# Designing an antibody Fv against a YdhG-like protein

Our target was a bacterial YdhG-like domain-containing protein: MADAKTKPTAASVDEYLASRATAQQLVDCHAIMAICARVTGHPPVMWGPSIVGFGSYSYRYDSGHSGTSCLTGLAVRGKELVVYLMVEDPAQMELLTRLGKHRRTAACLYLKRLADVDTAVLEQLIAASVADLQRRYPGATPA

This was the starting Fv, with VH and VL each numbered sequentially: VH: EVKLLESGGGLVKPGGSLKLSCTASGIILSKYTMSWVRQIPEKRLEWVASISHKSVASYPDSVAGRFTISRDNVRNILYLQMSSLRSEDTALYYCARGIFLNYWGQGTLVTVSS VL: DIVMTQAAFSNPVTLGTSASISCRSTKSVEDLIGFYQVYWYLQKPGQSPQLLIYQNTDRASGVPNRFSSSGSGTDFTLRISRVEAEDVGVYYCAQNVNMPWTFGGGTKLEIK

Modelled complex:
Amino acid sequence: MADAKTKPTAASVDEYLASRATAQQLVDCHAIMAICARVTGHPPVMWGPSIVGFGSYSYRYDSGHSGTSCLTGLAVRGKELVVYLMVEDPAQMELLTRLGKHRRTAACLYLKRLADVDTAVLEQLIAASVADLQRRYPGATPA
Amino acid sequence: EVKLLESGGGLVKPGGSLKLSCTASGIILSKYTMSWVRQIPEKRLEWVASISHKSVASYPDSVAGRFTISRDNVRNILYLQMSSLRSEDTALYYCARGIFLNYWGQGTLVTVSS
Amino acid sequence: DIVMTQAAFSNPVTLGTSASISCRSTKSVEDLIGFYQVYWYLQKPGQSPQLLIYQNTDRASGVPNRFSSSGSGTDFTLRISRVEAEDVGVYYCAQNVNMPWTFGGGTKLEIK
């Protein structure tokens, strides 16, 4: 029973970013990483081959499936930067209207460049997502 | 230009040992994940070892306990110590650099035969 | 382990036309954030493998845009538009979402 395939690894974050990010994306990645580290209080750790994750939490569903995930994180995907965060309530939806150019799914925010968005709003979105996860899954787990 | 060069292959009897080396020019290996991947003639590629930039090693079950990957970052060399060799270990052994197996050497042939 | 399956041969193609190479996995290769961790390598005759596509959609540096990959779930396809003579070789798919790395058996691209 494989609830989550993506796990923390000993791989280098710097190696990943150098292999995937353009010079502009690298600057943006470090800025987003600084936000994620500040919000979570954890250093970056590679989760699987392509996710720079911060913090962790453990979950167990009513079905009996269990696993771990990072609290937040980022990835480089082609010409986009991906931020792992949840947007579930109306206050977060309102923040999205003020964020700037983006697209999203339930668990990911996609940006072309950090210059396209308001970084204070981005930090608020990350902080709200992390706070919600910490409330739902108490108990810190090191990344 | 980045060049990876494997050496140390050869003919060995079952139960024997070999130590493969991979040297690099044009780069410093210490910042990179390094791997060994083998290719059995006319068969699929098989990952056999990786070592992180902090020297954390990993192996598939097929070679765990028999193979040891290591790195000498001062000399810029990657190693694969193979022991308890079996005929199914006969293959062309490549070293590869990067998390995504980004760059490959030319391979060194290991033949395990009685 | 996740098994990656490929046919041993593609349908032969005429130079300048398109080719498709299929790859199937026994389990999902989707990661935590919804990315497919599928890789494509080309081994030209007498050469070592070279990375073409990583993470299903991203071309490696120097790979022409006539190479593309798509798919979801467990089914993935490498497409080569305007096939050239230099594209001859064996194409391998691979995954690393669940260690160990596993590779498909390779598909030989044939030119008519």

Every structure and binding effect here is a prediction model's presumably reasonable guess, and nothing was measured.

## VL CDR1 and VH CDR2

In round 1, we swapped in VL D31G and ended up with a far weaker predicted binder. VL D31 had rested against I51, on a target strand, and with glycine there the model could not place the antibody reliably. Glycine has no side chain and frees the backbone, so the loop may have lost its shape along with the contact. We kept the starting design.

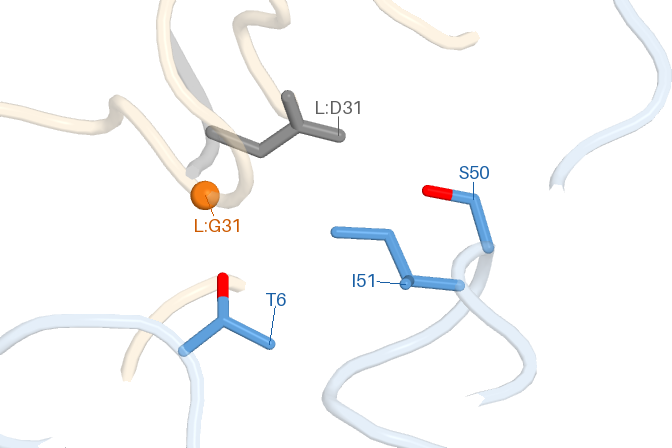
VL D31G near target T6, S50 and I51, with the old side chain in gray, the new residue in orange and the target in blue. In every panel, a dashed line is a polar contact in that particular model; the text goes by what most predictions agree on, which may be fewer bonds.

With VH S52D in place in round 2, predicted binding stayed about level. Serine had only grazed target A10, and aspartate did the same. Elsewhere, VL Q55 and VL D58 gained polar contacts with target R77, while VH V56 left target A10 and VH F100 left target P49. The replacement was not kept.

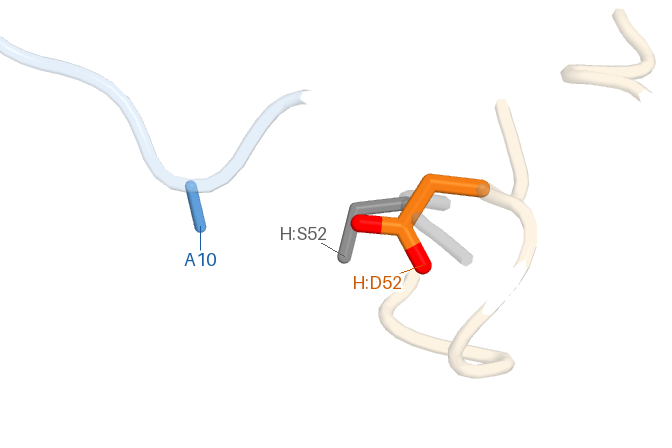
VH S52D beside target A10.

## The VL loops along the target's strands and R20

Given VL D58R in round 3, the model expected greatly diminished binding. The aspartate had formed a salt bridge with target R20 and a hydrogen bond to the backbone of target G78. The variant had no dependable pose, but consider the charges: arginine facing arginine would probably have turned attraction into repulsion. The aspartate stayed.

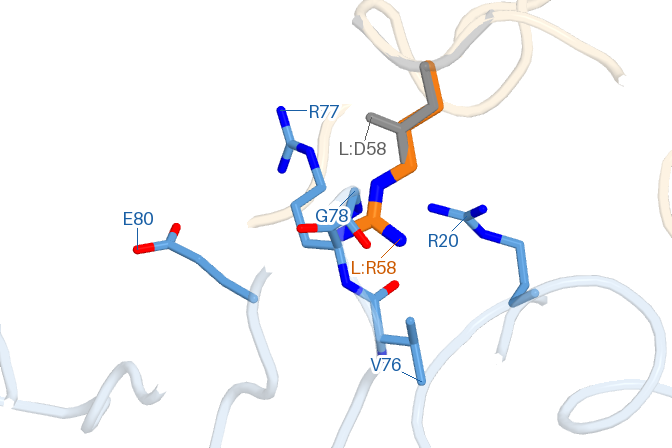
VL D58R, laid onto the earlier design's pose, near target R20, R77 and G78.

Round 4 combined VH S52N with VL I33R, N96D and V97A, and the predicted verdict on binding was strongly unfavorable. VL I33 had lain against target I51 and Y84, and VL N96 against target P49; the other two positions had hardly reached the target. No convincing complex emerged, and we dropped the set. Putting charges against largely nonpolar surfaces was a plausible cause, though no single replacement could be blamed.

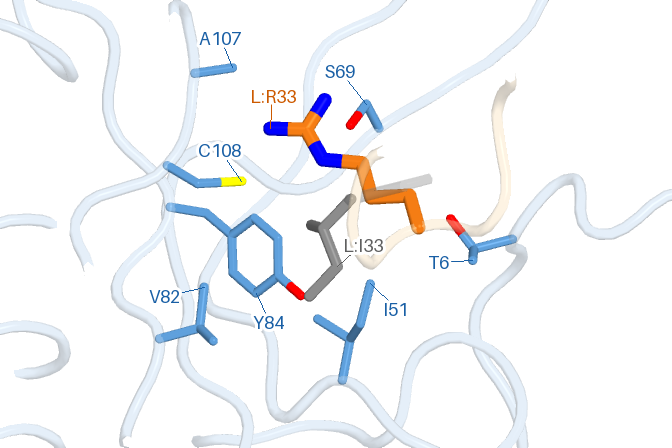
VL I33R among target I51, V82, Y84 and C108.

Judged against the best design so far, round 5's VL L32M variant had a predicted hold neither firmer nor looser. Methionine preserved the backbone hydrogen bond to target T6 and the packing against target T6 and I51, while trading target Y84 for W47 and C70. Either hydrophobic side chain seemed to serve, and leucine remained.

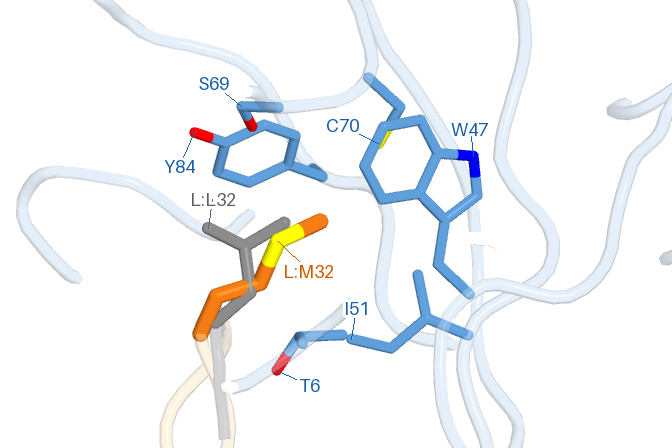
VL L32M with target T6, W47, I51, C70 and Y84.

In round 6, we swapped in VL S28N, I33R, F35I and Y54M, and the binder came out far weaker in the prediction. VL S28 had only brushed target K5. But VL I33 had covered target I51 and Y84, VL F35 had leaned on target R77 and V82, and the framework residue VL Y54 had packed against target R20 and hydrogen-bonded to it. The model found no trustworthy arrangement, perhaps because aromatic rings vanished as a charge arrived at a hydrophobic patch. Nothing was kept.

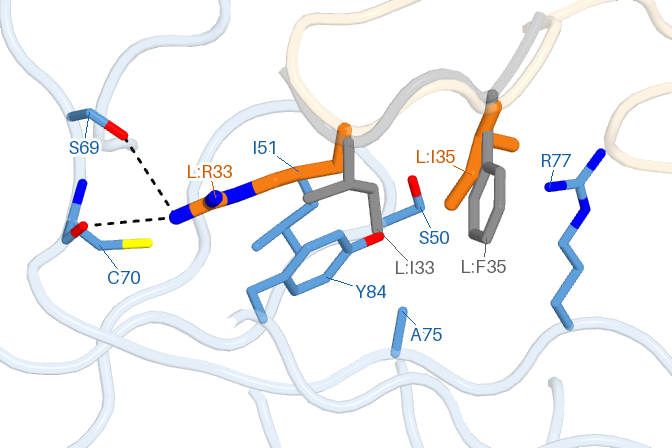
VL I33R and F35I near target I51, A75, R77 and Y84.

With VL L32R, I33D, Y54T and Q55M in place in round 7, predicted binding fell steeply. VL L32 and I33 had shared the surface of target I51 and Y84, and both were now charged. Methionine also could not reproduce the hydrogen bonds from VL Q55 to target R20 and S50, and threonine was probably too short to reach that arginine as VL Y54 had. Without a reliable pose, these remained inferences, and we discarded the set.

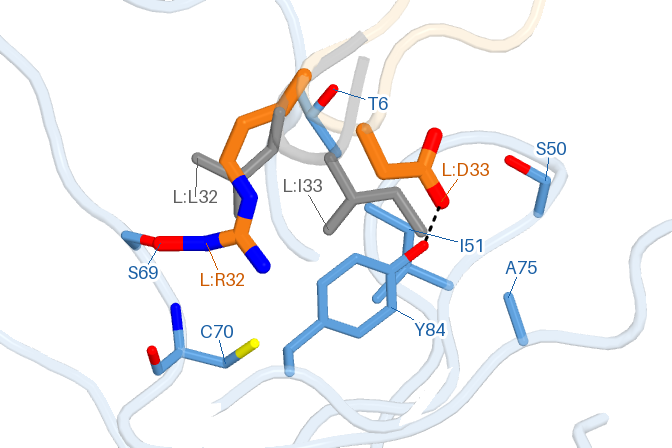
VL L32R and I33D near target T6, S50, I51 and Y84.

Given VL D31R, F35Y, Y39F and T57F in round 8, the model expected much poorer binding. Phenylalanine could not make the hydrogen bond from VL T57 to target R77, and arginine reversed the charge beside target I51. The other replacements added a hydroxyl near target R77 and V82 and removed one from a ring that had skimmed target P49. The docking was too uncertain to separate these effects, and the starting design stood.

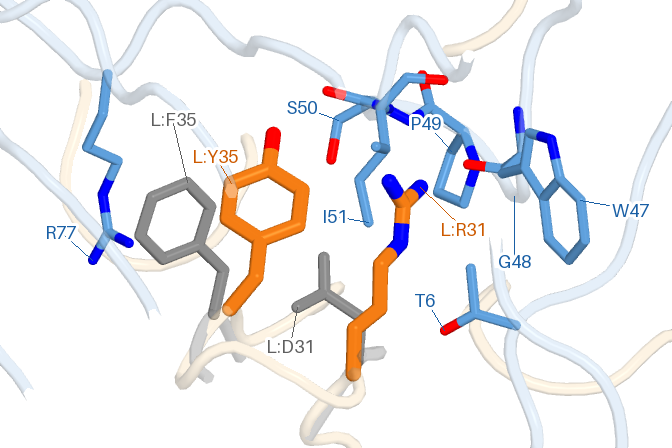
VL F35Y and D31R, laid onto the earlier design's pose, near target P49, S50, I51 and R77.

## The VH loops at the helix carrying target E15

When we looked at VH G98D and F100Q together with VL D31Q and F35W in round 9, the computed verdict was heavily unfavorable. VH F100 had nestled against target Y16, R20 and P49, whereas VH G98 had scarcely met target E15. Losing that ring could have been costly, but so could altering the VL contacts with target I51, R77 and V82. The model settled on no clear binding mode, and none of the four went forward.

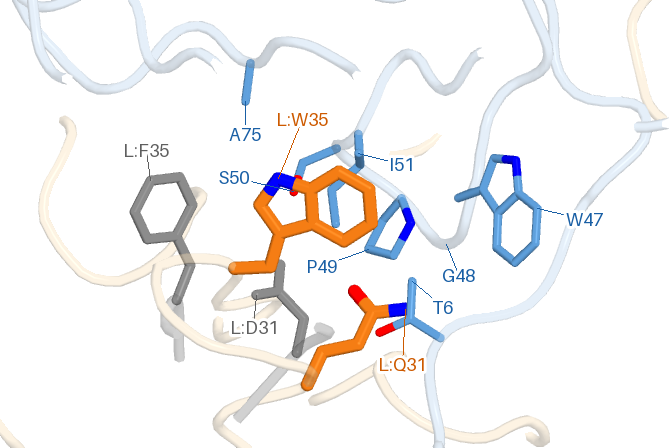
VL F35W and D31Q, laid onto the earlier design's pose, near target S50, I51 and A75.

Compared with the best design so far, round 10's VH Y32N variant had about the same modelled hold. Tyrosine had packed against target E15, which the shorter asparagine hardly reached. Meanwhile, VL D58 picked up target R77 and VH V56 lost target A10. The ring appeared dispensable, but removing it brought no gain, so it stayed.

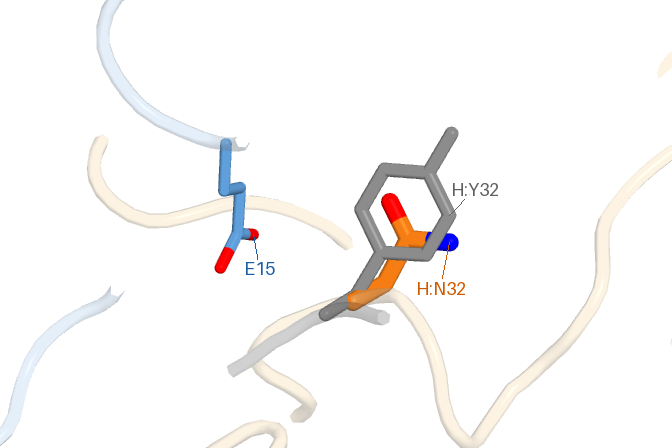
VH Y32N beside target E15.

In round 11, we swapped in VH I99L and got a stronger predicted binder. Both side chains sat against target E15 and Y16, and the new contact appeared elsewhere, a hydrogen bond from VL D31 to target S50. Leucine branches one carbon farther from the backbone, which may have eased its fit against the helix, but the local contacts did not explain the gain. This became the best design so far.

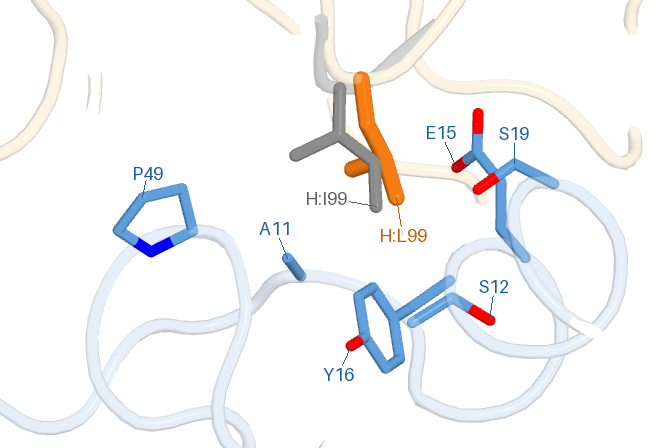
VH I99L with target E15, Y16, S19 and P49.

## Around target R77, the strand surface and the N-terminal loop

With VL T57S added in round 12, predicted binding rose. In the design we had just adopted, the threonine no longer held a steady target contact, and serine only brushed target R77. However, VL L32 regained target Y84, and VL D58 recovered its hydrogen bond to the backbone of target G78. Removing a methyl group may have let the nearby loops settle. We carried the serine forward.

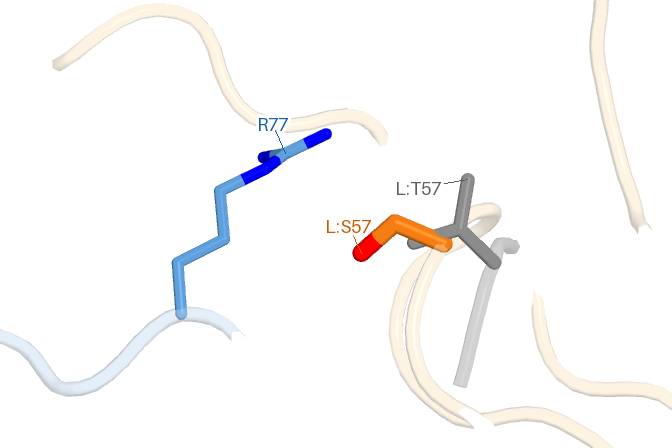
VL T57S beside target R77.

Given VH V56E and N102K plus VL I33M and V97Y in round 13, the model expected improved binding. VL I33 had touched target I51, Y84 and C108; the longer, flexible methionine kept these and extended to target L74, A75 and V82. Where VL V97 had merely grazed target K5, tyrosine lay against target A4 and K5 and hydrogen-bonded to the target backbone at A4 and T6. Elsewhere, VL N98 lost target K5 and VL D58 gained packing against target G78.

The VH side offered less to see: VH E56 made less contact with target A10 than valine had, and VH position 102 had no steady partner before or after. The VL pair therefore looked the likelier contributors, although neither was tested alone. We kept all four.

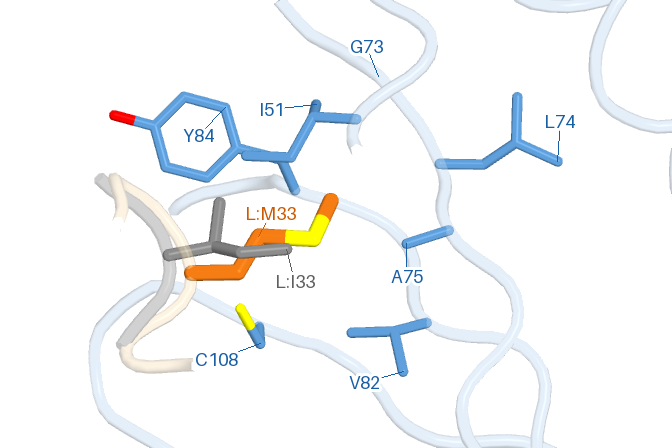
VL I33M among target I51, L74, A75, V82, Y84 and C108.

For VL S57P in round 14, the predicted binding verdict was unfavorable. By then, the serine was hydrogen-bonding to target R77, which proline only skimmed. VL Y54 and Q55 found new hydrogen bonds, but VL Q55 lost target S50, VL M33 lost target V82 and VH F100 lost target P49. Proline lacks a hydroxyl and constrains the backbone, so it may have shifted the wider fit. We retained serine.

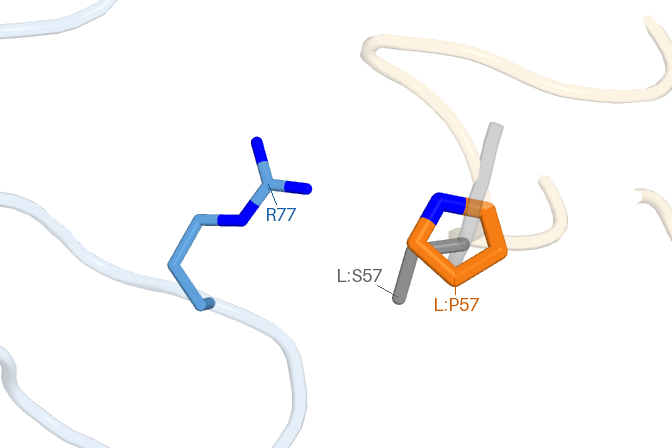
VL S57P beside target R77.

Judged against the best design so far, round 15's variant, VH L99I with VL Q37N, D58E and Y97V, had a looser predicted hold. VL E58 preserved the aspartate's contacts, and VH I99 even added target P49, though it undid an earlier gain. Shortening VL Q37 cost its hydrogen bond to target S50 and its packing against target P49, while VL V97 gave up the backbone bonds to target A4 and T6. Lost reach was a reasonable, unproven explanation, and we set the group aside.

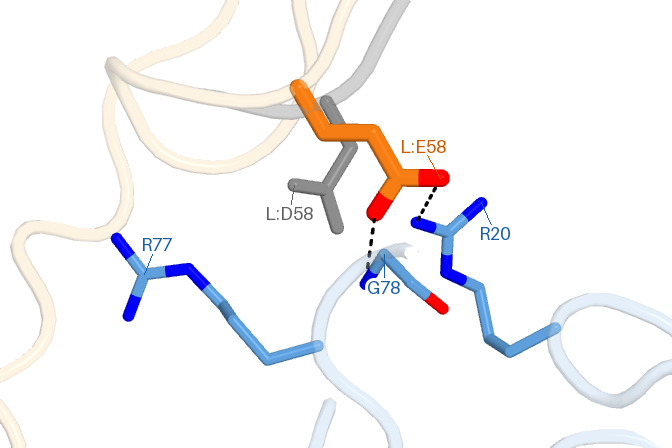
VL D58E with target R20, R77 and G78.

## VH CDR3 against the helix

In round 16, we swapped in VH L99F and ended up with a weaker predicted binder. Leucine had contacted target E15 and Y16. Phenylalanine kept target E15, added a backbone hydrogen bond to it and reached target A11 and P49. But it left target Y16, and its neighbor VH F100 lost target P49. The larger ring may have crowded the site, so leucine stayed.

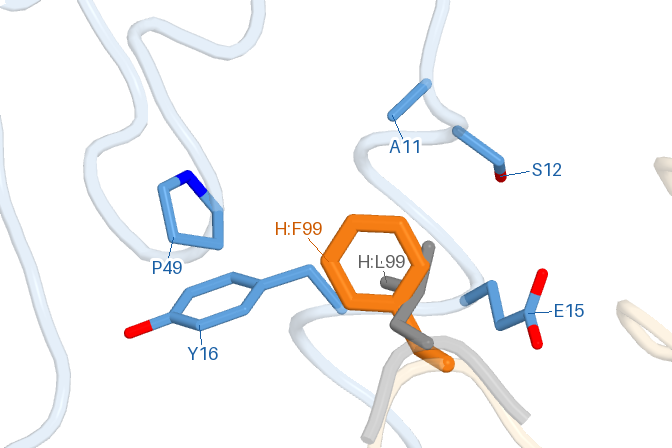
VH L99F with target A11, E15, Y16 and P49.

With VH G98D in place in round 17, predicted binding stayed roughly level. Glycine had hardly met target E15; aspartate hydrogen-bonded to target S19, and VL D31 gained contact with target T6. The cost of bringing an acid near target E15 may have offset the new bond. This also suggested that VH G98D alone had not driven round 9's decline, although the background differed. We did not adopt it.

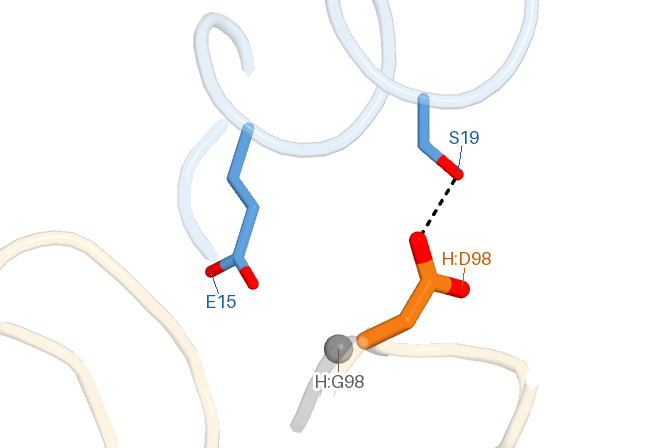
VH G98D with target E15 and S19.

## The whole interface

The best design overall carried VH V56E, I99L and N102K with VL I33M, T57S and V97Y. It was predicted to bind far better than the start, with a confidently modelled interface.

This was its sequence: VH: EVKLLESGGGLVKPGGSLKLSCTASGIILSKYTMSWVRQIPEKRLEWVASISHKSEASYPDSVAGRFTISRDNVRNILYLQMSSLRSEDTALYYCARGLFLKYWGQGTLVTVSS VL: DIVMTQAAFSNPVTLGTSASISCRSTKSVEDLMGFYQVYWYLQKPGQSPQLLIYQNSDRASGVPNRFSSSGSGTDFTLRISRVEAEDVGVYYCAQNYNMPWTFGGGTKLEIK

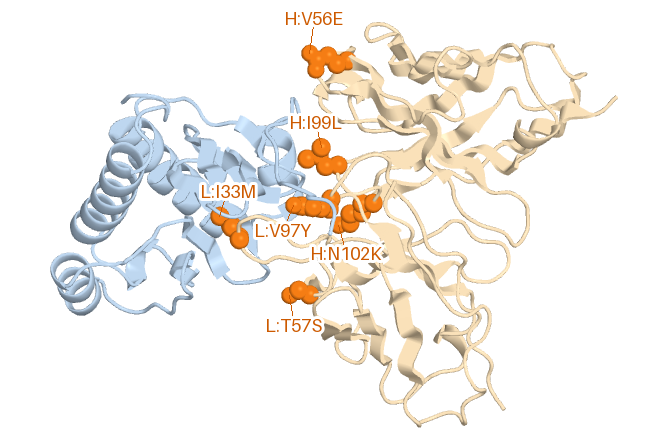
The whole final complex, with the target in pale blue, the binder in pale orange and side chains that differ from the start as orange spheres.

So what did this target want? On its strands, the predictions favored hydrophobic side chains: leucine or methionine at VL 32, methionine at VL 33 and the retained phenylalanine at VL 35. At its N-terminal loop they favored tyrosine at VL 97, although this and VL M33 were only adopted within a group. At the helix they preferred leucine at VH 99 over isoleucine or phenylalanine, alongside aromatic VH F100 and the never-varied VH T33, which hydrogen-bonded to target E15.

Around that packing, the favored design held polar partners: an acid at VL 58 for target R20, glutamines at VL 37 and 55 for target S50, and a small serine at VL 57 for target R77. The predictions argued against glycine at VL 31, proline at VL 57 and arginine at VL 58, and, from combined replacements only, against charging VL 32 or 33, shortening VL Q37 or giving up the ring of VH F100.